A binder at this site had to satisfy a chemically mixed surface, where basic and acidic side chains lay close together among polar groups and small hydrophobic patches. A charge suited to one residue could easily end up beside another that repelled it. The target was a helix-turn-helix protein from Bacteroidota, possibly one domain of a longer chain, and the binder was a nanobody. All structures and binding effects were computed estimates that only experiments could confirm.

Target sequence: MGEYLLDVSEDLVYPELGKQHRHLLLSIALRIKELRKNAGITQEDFYLHTNIHIARIETGKQNISVSTLQRICGYLGVSIQDFFLQLKE

Starting nanobody: QVQLAETGGGLVQPGGARTLSCAASESIEDFALLGWYRQAPGKPRELVAEITDDDFTFYGDSLKGRFTISRDNAANTVNLQMNNLAPEDTALYYCNAFRLLRGESFEYWGQGTQVTVSS

In silico complex, binder last:
């Protein structure tokens, strides 16, 4: 599993890179959850239609590929460009 | 900060049943994902069951039909009903939970409770 608390020396040298990564994954997770809930799509519906366990992604702890995010955005009815343009920091 | 405490483990005979309970020190109503994992000695930890915040459930491939996860928000517990137990179910069973709070994600694990199936 990831060792992000892990290398304390590296965190001291490059703290903004680790922080940005954690913030990005959580921001993506929160945006997905918001879009899904606003669309009235349950996590079960999401799984049955896409085979993606969206609840794990919505924890903000699971890294995802760009292709997976593209599939998520497609099901939610947004472009990946618009997804990132409206992403709250 | 959230503590998870498993109970209900012990020795059980093959074909028997057992309910594991995981008590949380804070309300579980807003937890993003709750689950049970298990680990037998010398083997990797594996998924037993998960329940989402809209109550959709997932189970490990070999456990379908024998195990049932549920949650009781009033009691702050996540429960695992295990039926028709066999020696291969012998393992240390862990409760796991994820909580999203104020722009942060937190993951919690319990200490585990041992289930031992013998004849």
């Amino acid at each position: 599993m990831g060792e992000y608390l892990l290398d304390v020396s590296e965190d001291l040298v490059y703290p903004e890179l680790g922080k940005q990564h954690r913030h990005l994954l959580l921001s993506i997770a929160l945006r997905i959850k918001e879009l899904r809930k606003n669309a009235g799509i349950t996590q079960e519906d999401f799984y049955l239609h896409t085979n993606i366990h969206i609840a794990r992604i919505e924890t903000g702890k699971q890294n995802i590929s760009v292709s997976t995010l593209q599939r998520i955005c497609g099901y939610l009815g947004v472009s990946i460009q618009d997804f990132f343009l409206q992403l709250k920091e | 900060q959230v503590q998870l405490a498993e109970t209900g483990g012990g020795l059980v005979q093959p074909g028997g049943a057992r309910t594991l309970s995981c008590a949380a020190s804070e309300s579980i109503e807003d937890f993003a994902l709750l689950g049970w994992y298990r680990q037998a000695p010398g083997k990797p930890r594996e998924l037993v069951a998960e329940i989402t915040d809209d109550d959709f459930t997932f189970y490990g491939d070999s456990l379908k039909g024998r195990f049932t996860i549920s949650r009781d928000n009033a009691a702050n517990t996540v429960n695992l009903q295990m039926n028709n137990l066999a020696p291969e179910d012998t393992a240390l069973y862990y409760c796991n939970a994820f909580r999203l709070l104020r722009g942060e994600s937190f993951e919690y694990w319990g200490q585990g409770t041992q289930v031992t199936v013998s004849s």

Numbering ran sequentially along each chain, without an antibody scheme, and every mutation was in the binder. Its CDR2 initially made the salt bridges, from E50 to target R56 and from D53 to target K33, while F56 and F58 rested on target Y47. L33 in CDR1 and F98, L100 and S105 in CDR3 gathered around target T59. This design served as the first lead, and each round began from the current lead.

In round 1, D54E/F58M was predicted to be favorable for binding. In CDR2, D54 had lain against target Q43 and hydrogen-bonded to its backbone. Glutamate kept these contacts and added a salt bridge to target R36, plausibly because its extra methylene supplied the reach. M58 packed on target Y47 and H53 as the phenylalanine had, and binder T52 and F56 gained packing on Q43. Neither mutation was tested alone, and both were carried forward.

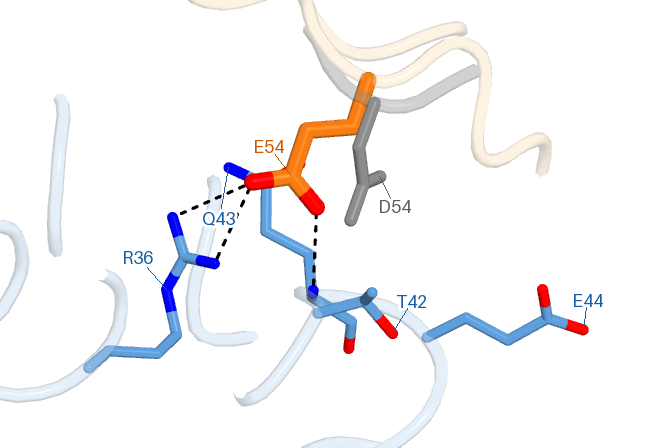
D54E beside target R36, Q43 and E44, with the old side chain gray, the new one orange and target residues blue. In every panel, a dashed line is a polar contact in that particular model; only those that persist from model to model count as bonds in the text.

For the F56Y/L100Y variant of round 2, the predicted strength of binding shrank sharply. Y56 hydrogen-bonded to target H53 but left Y47. Y100 extended beyond target T59 to L26 and L30 and hydrogen-bonded to the backbone of target E58. The pose shifted, separating binder M58 from Y47, L33 from target R56 and T52 from target A55. The new bonds apparently did not repay the disturbed packing, and the pair was dropped.

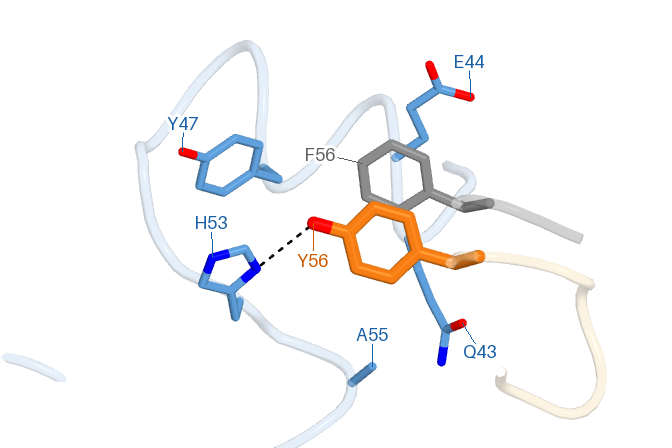
F56Y among target Q43, E44, Y47, H53 and A55.

For the binder carrying E54D/L100F in round 3, modelled association was strongly disfavored relative to the current lead. No reliable pose emerged. Shortening residue 54 may have forfeited the bridge to target R36, while phenylalanine added bulk where leucine had met T59. The starting design had bound in the model with D54, however, so aspartate alone was an incomplete explanation.

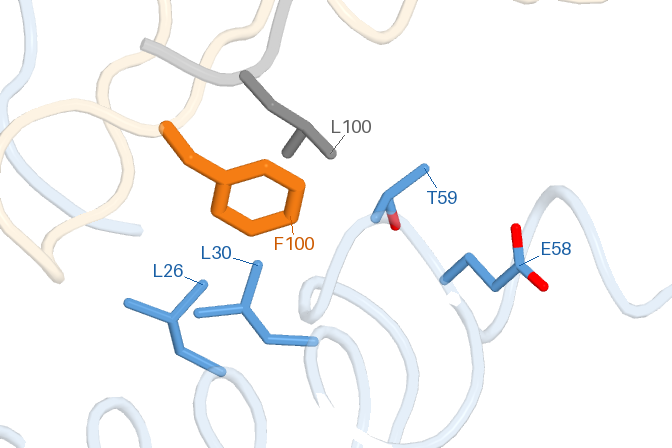
L100F near target L26, L30, E58 and T59.

In round 4, L33E/E54S was computed to be highly unfavorable for binding. The nanobody adopted a different pose. Its residue 33, formerly packed on target R56 and T59, now formed salt bridges with target K33 and R36, while S54 held no lasting contact. Removing one carboxylate and introducing another at a packing position may have drawn CDR1 toward the basic patch that CDR2 had occupied.

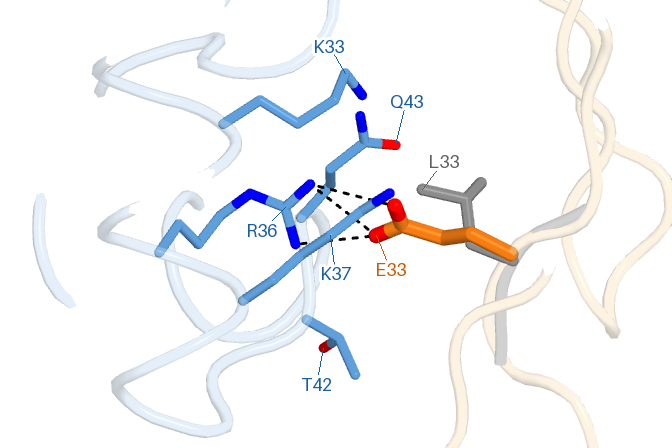
L33E with target K33, R36 and Q43, the old binder superimposed on the new pose.

With A32I/D53E in round 5, the predicted strength of binding grew. In CDR1, A32 had only grazed target T59, whereas the larger, branched isoleucine packed against it. E53 preserved the salt bridge to target K33, although it lay near the like charge of target E58, and binder L100 lost its packing on T59. Better nonpolar contact at position 32 was a plausible but unisolated cause. This variant became the current lead.

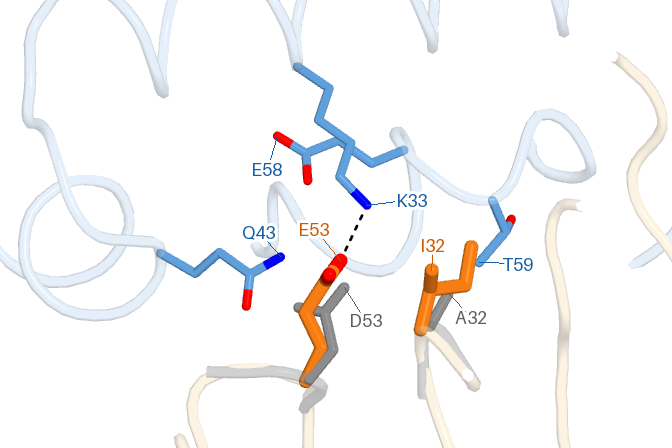
D53E and A32I with target K33, Q43, E58 and T59.

In round 6, F56D/S105Q left predicted association heavily disfavored against the current lead. The model could not place the binder with confidence. F56 had packed on target E44 and Y47, so aspartate would replace a ring with a negative charge near another acid. Glutamine also enlarged CDR3 residue 105, where serine had hydrogen-bonded to the backbone of target T59. Either change could have been responsible.

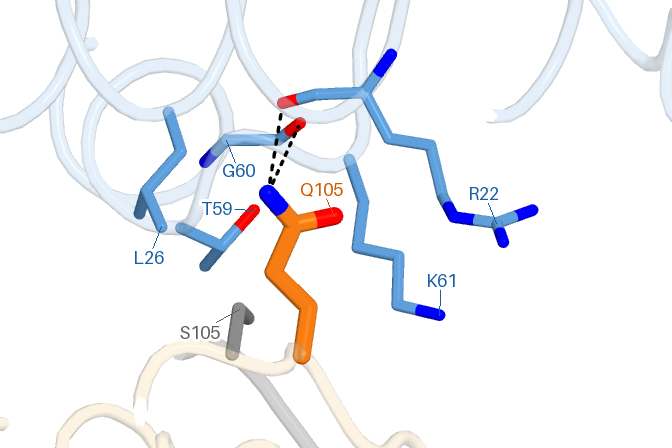
S105Q near target T59, G60 and K61.

In round 7, E53D/F98W was unfavorable for predicted binding. D53 kept the bridge to target K33, hydrogen-bonded to Q43 and no longer crowded the charge of target E58. W98 covered target T59 and K61 as phenylalanine had, but binder S105 lost its backbone hydrogen bond to K61. The larger ring may have nudged CDR3, though the reversal at position 53 could also have contributed.

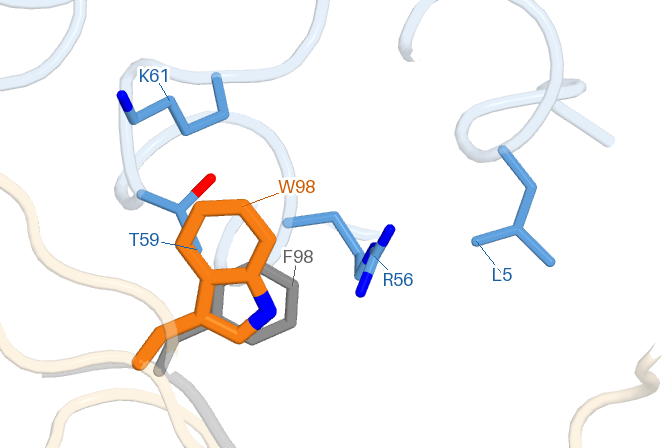
F98W beside target R56, T59 and K61.

For the E54W/G103V variant of round 8, computed binding strength fell steeply. There was no dependable pose to inspect. Tryptophan could not reproduce the ionic pairing of E54 with target R36. G103 had only brushed target L26, but valine might have restricted the CDR3 backbone at a position where glycine allowed more freedom.

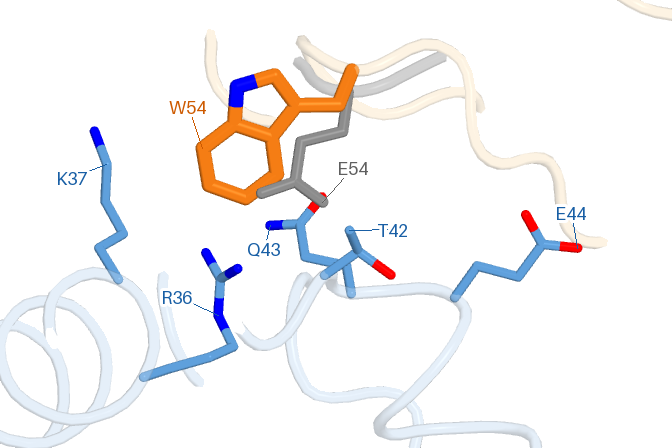
E54W near target R36, Q43 and E44, the variant superimposed on the earlier design's pose.

For the binder carrying E54Q/F56E in round 9, predicted association was far less favored than for the current lead. Its placement was again uncertain. Glutamine retained the length of E54 but lacked the charge that paired with target R36. E56 would meanwhile bring a carboxylate toward target E44 and take the ring away from Y47, so both changes were chemically suspect.

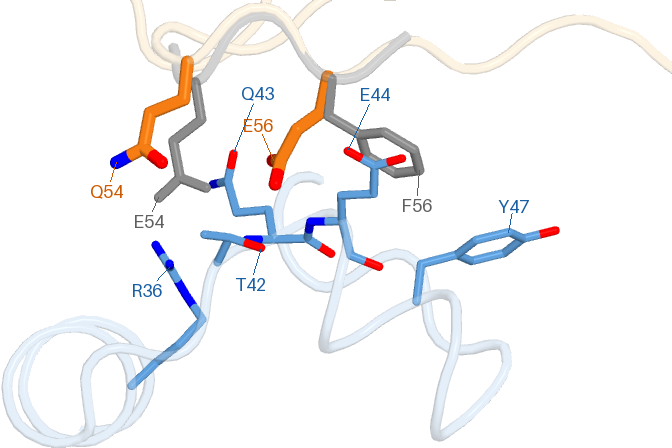
F56E and E54Q with target R36, Q43, E44 and Y47, the variant superimposed on the earlier design's pose.

In round 10, F56L/L100F was predicted to be unfavorable for binding. L56 packed on target Q43 and E44 but no longer on Y47, and binder T52 lost its packing on Q43. F100 settled against target L26 and L30, which leucine had only skimmed. That hydrophobic gain apparently did not offset the losses in CDR2. Because a pose survived here, F100 did not invariably cause the uncertain placement seen in round 3.

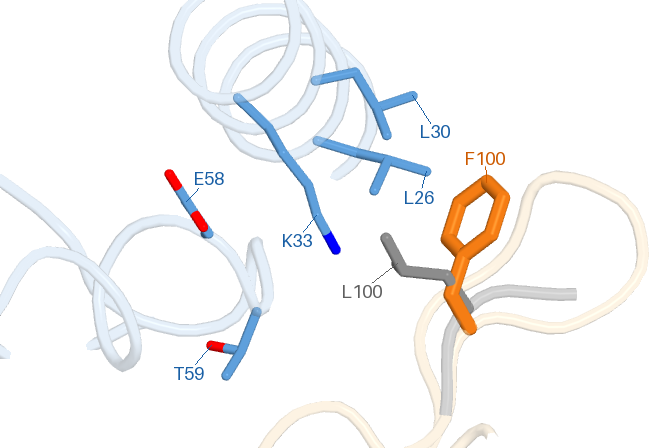
L100F with target L26, L30, K33, E58 and T59.

With E53N/E54Q in round 11, the modelled strength of binding shrank greatly. No convincing pose was found. The two glutamates had bridged to target K33 and R36, and their amide replacements could offer hydrogen bonds but no charge. The result suggested that polarity alone was insufficient opposite this basic patch.

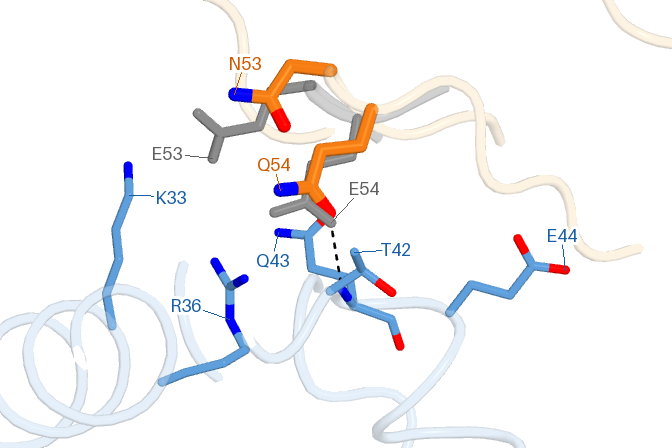
E54Q and E53N near target K33, R36, Q43 and E44.

In round 12, the binder carrying E53G/G103D had its predicted association disfavored relative to the current lead. Glycine gave up the bridge to target K33 and made only a glancing contact with Q43. D103 packed on target L30, a poor chemical partner for a carboxylate. The complex still had a defined pose, so the acid at position 53 seemed less necessary for placement than its neighbor at 54.

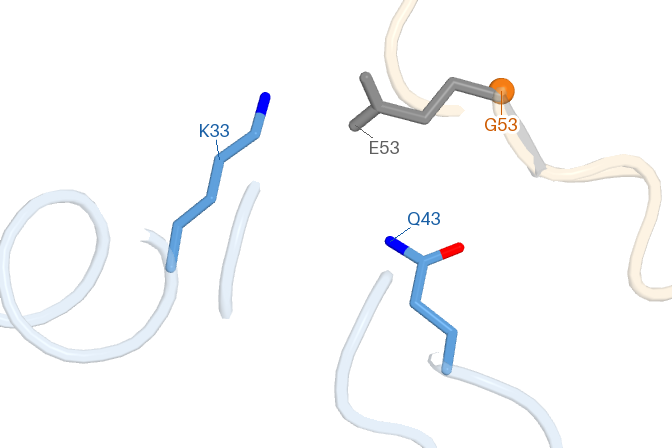
E53G beside target K33 and Q43.

In round 13, F98D/S105L was computed to be unfavorable for binding. D98 left target T59 and formed a salt bridge with K61, as did binder E107, while L100 gained packing on target L30. L105 lay against T59 and K61 but lost the serine's hydrogen bonds to them. The added ion pairs, perhaps weakened by exposure to water, seemed not to make up for those bonds and the missing ring.

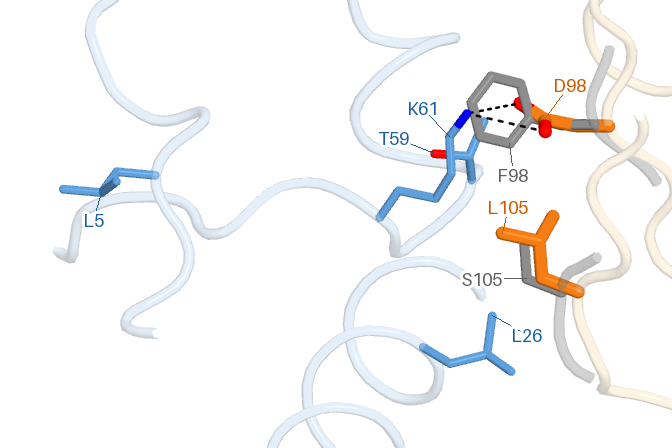
S105L and F98D with target L26, T59 and K61.

For the E50D/F98T variant of round 14, the predicted strength of binding persisted at about the same level. In CDR2, D50 kept the salt bridge to target R56 and traded packing on that arginine for a hydrogen bond to target H53. T98 stayed on target T59 but lost K61. Both positions appeared to tolerate smaller residues, although a gain might have masked a loss. The current lead was kept.

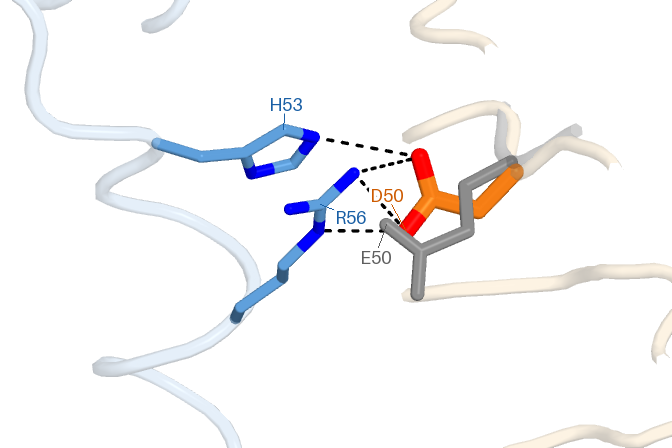
E50D with target H53 and R56.

For the binder carrying E53D/S105W in round 15, modelled association was markedly disfavored against the current lead. D53 still bridged to target K33. W105 packed on target G60 and K61 without the serine's hydrogen bonds, the pose shifted, and binder L33 lost target R56. Since D53 had incurred a smaller penalty in round 7, the bulky tryptophan was the likelier source of the disruption.

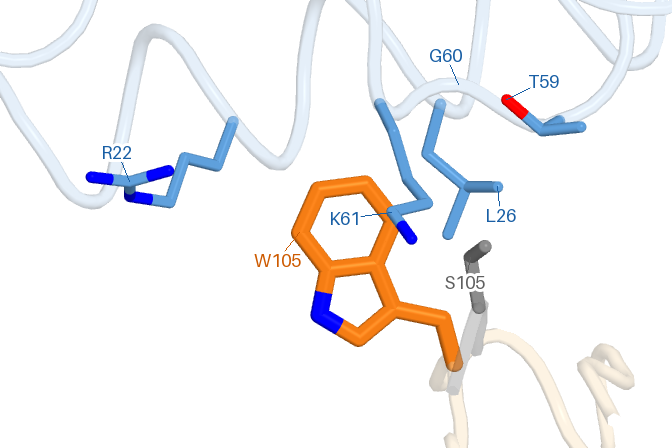
S105W near target T59, G60 and K61.

In round 16, E54R/F56Q was predicted to be very unfavorable for binding. The complex had no well-defined pose. Arginine would set a positive charge opposite target R36, where glutamate had been attracted, and glutamine removed the aromatic surface that had met target E44 and Y47.

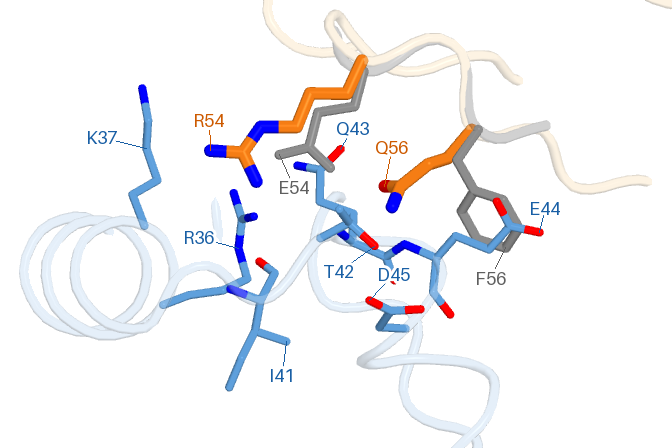
E54R and F56Q with target R36, Q43 and E44, the variant superimposed on the earlier design's pose.

With E50V/F56E in round 17, computed binding strength dropped substantially. The binder took up another pose, in which V50 lightly touched target L26 and L30 and E56 had no stable partner. Losing both the bridge to target R56 and the ring on Y47 probably left too little to hold CDR2 in place.

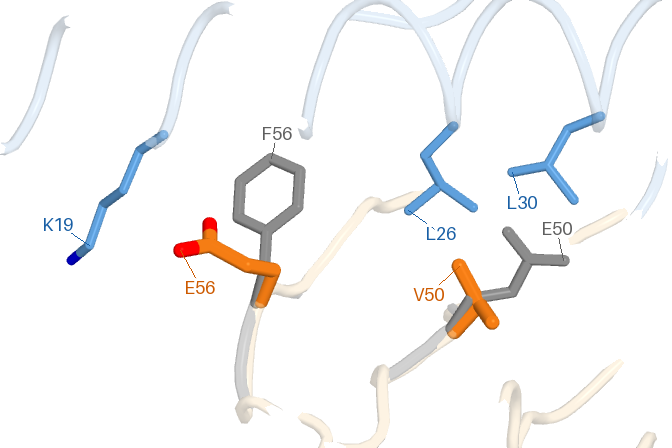
F56E and E50V with target K19, L26 and L30, the old binder superimposed on the new pose.

In round 18, E54G/S105L left predicted association strongly disfavored relative to the current lead. No pose could be trusted. Glycine removed the side chain that had engaged target R36 and Q43, and leucine lacked the hydroxyl that had suited the T59 backbone. L105 had allowed a defined pose in round 13, which pointed toward position 54 without isolating it.

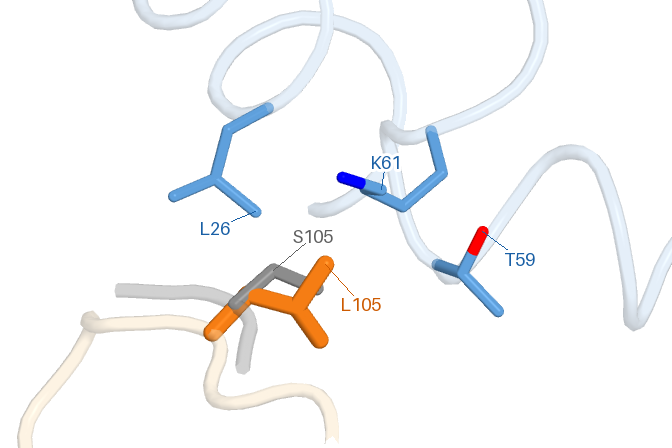
S105L near target L26, T59 and K61.

The best design overall came from round 5. It carried A32I/D53E/D54E/F58M, had a confidently modelled interface and was predicted to bind far better than the starting nanobody.

Final nanobody: QVQLAETGGGLVQPGGARTLSCAASESIEDFILLGWYRQAPGKPRELVAEITEEDFTMYGDSLKGRFTISRDNAANTVNLQMNNLAPEDTALYYCNAFRLLRGESFEYWGQGTQVTVSS

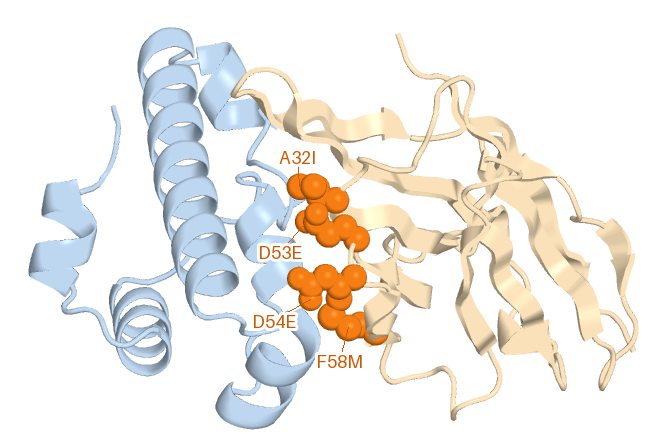
The whole final complex, with the target pale blue, the binder pale orange and side chains that differ from the start as orange spheres.

The predictions favored an acidic CDR2, with binder E50, E53 and E54 facing target R56, K33 and R36, respectively. Every variant that replaced E54 fared far worse, although each carried another mutation. Aspartate appeared acceptable at position 50. Beside these charges, the preferred design used T52 to hydrogen-bond to target Q43, F56 to pack on E44 and Y47, and M58 to pack on target H53. No replacement for F56, even tyrosine or leucine, appeared in a variant that matched the lead.

Around target T59, the models favored nonpolar packing from binder I32 and L33, with the small, hydrogen-bonding S105 against T59 and K61. F98 packed there too, though threonine was tolerated alongside D50. They argued against removing the CDR2 charges, putting acids at binder positions 33 or 56, and enlarging residue 105. Aromatic residues at position 100 reached target L26 and L30, but brought no predicted benefit in the combinations tried.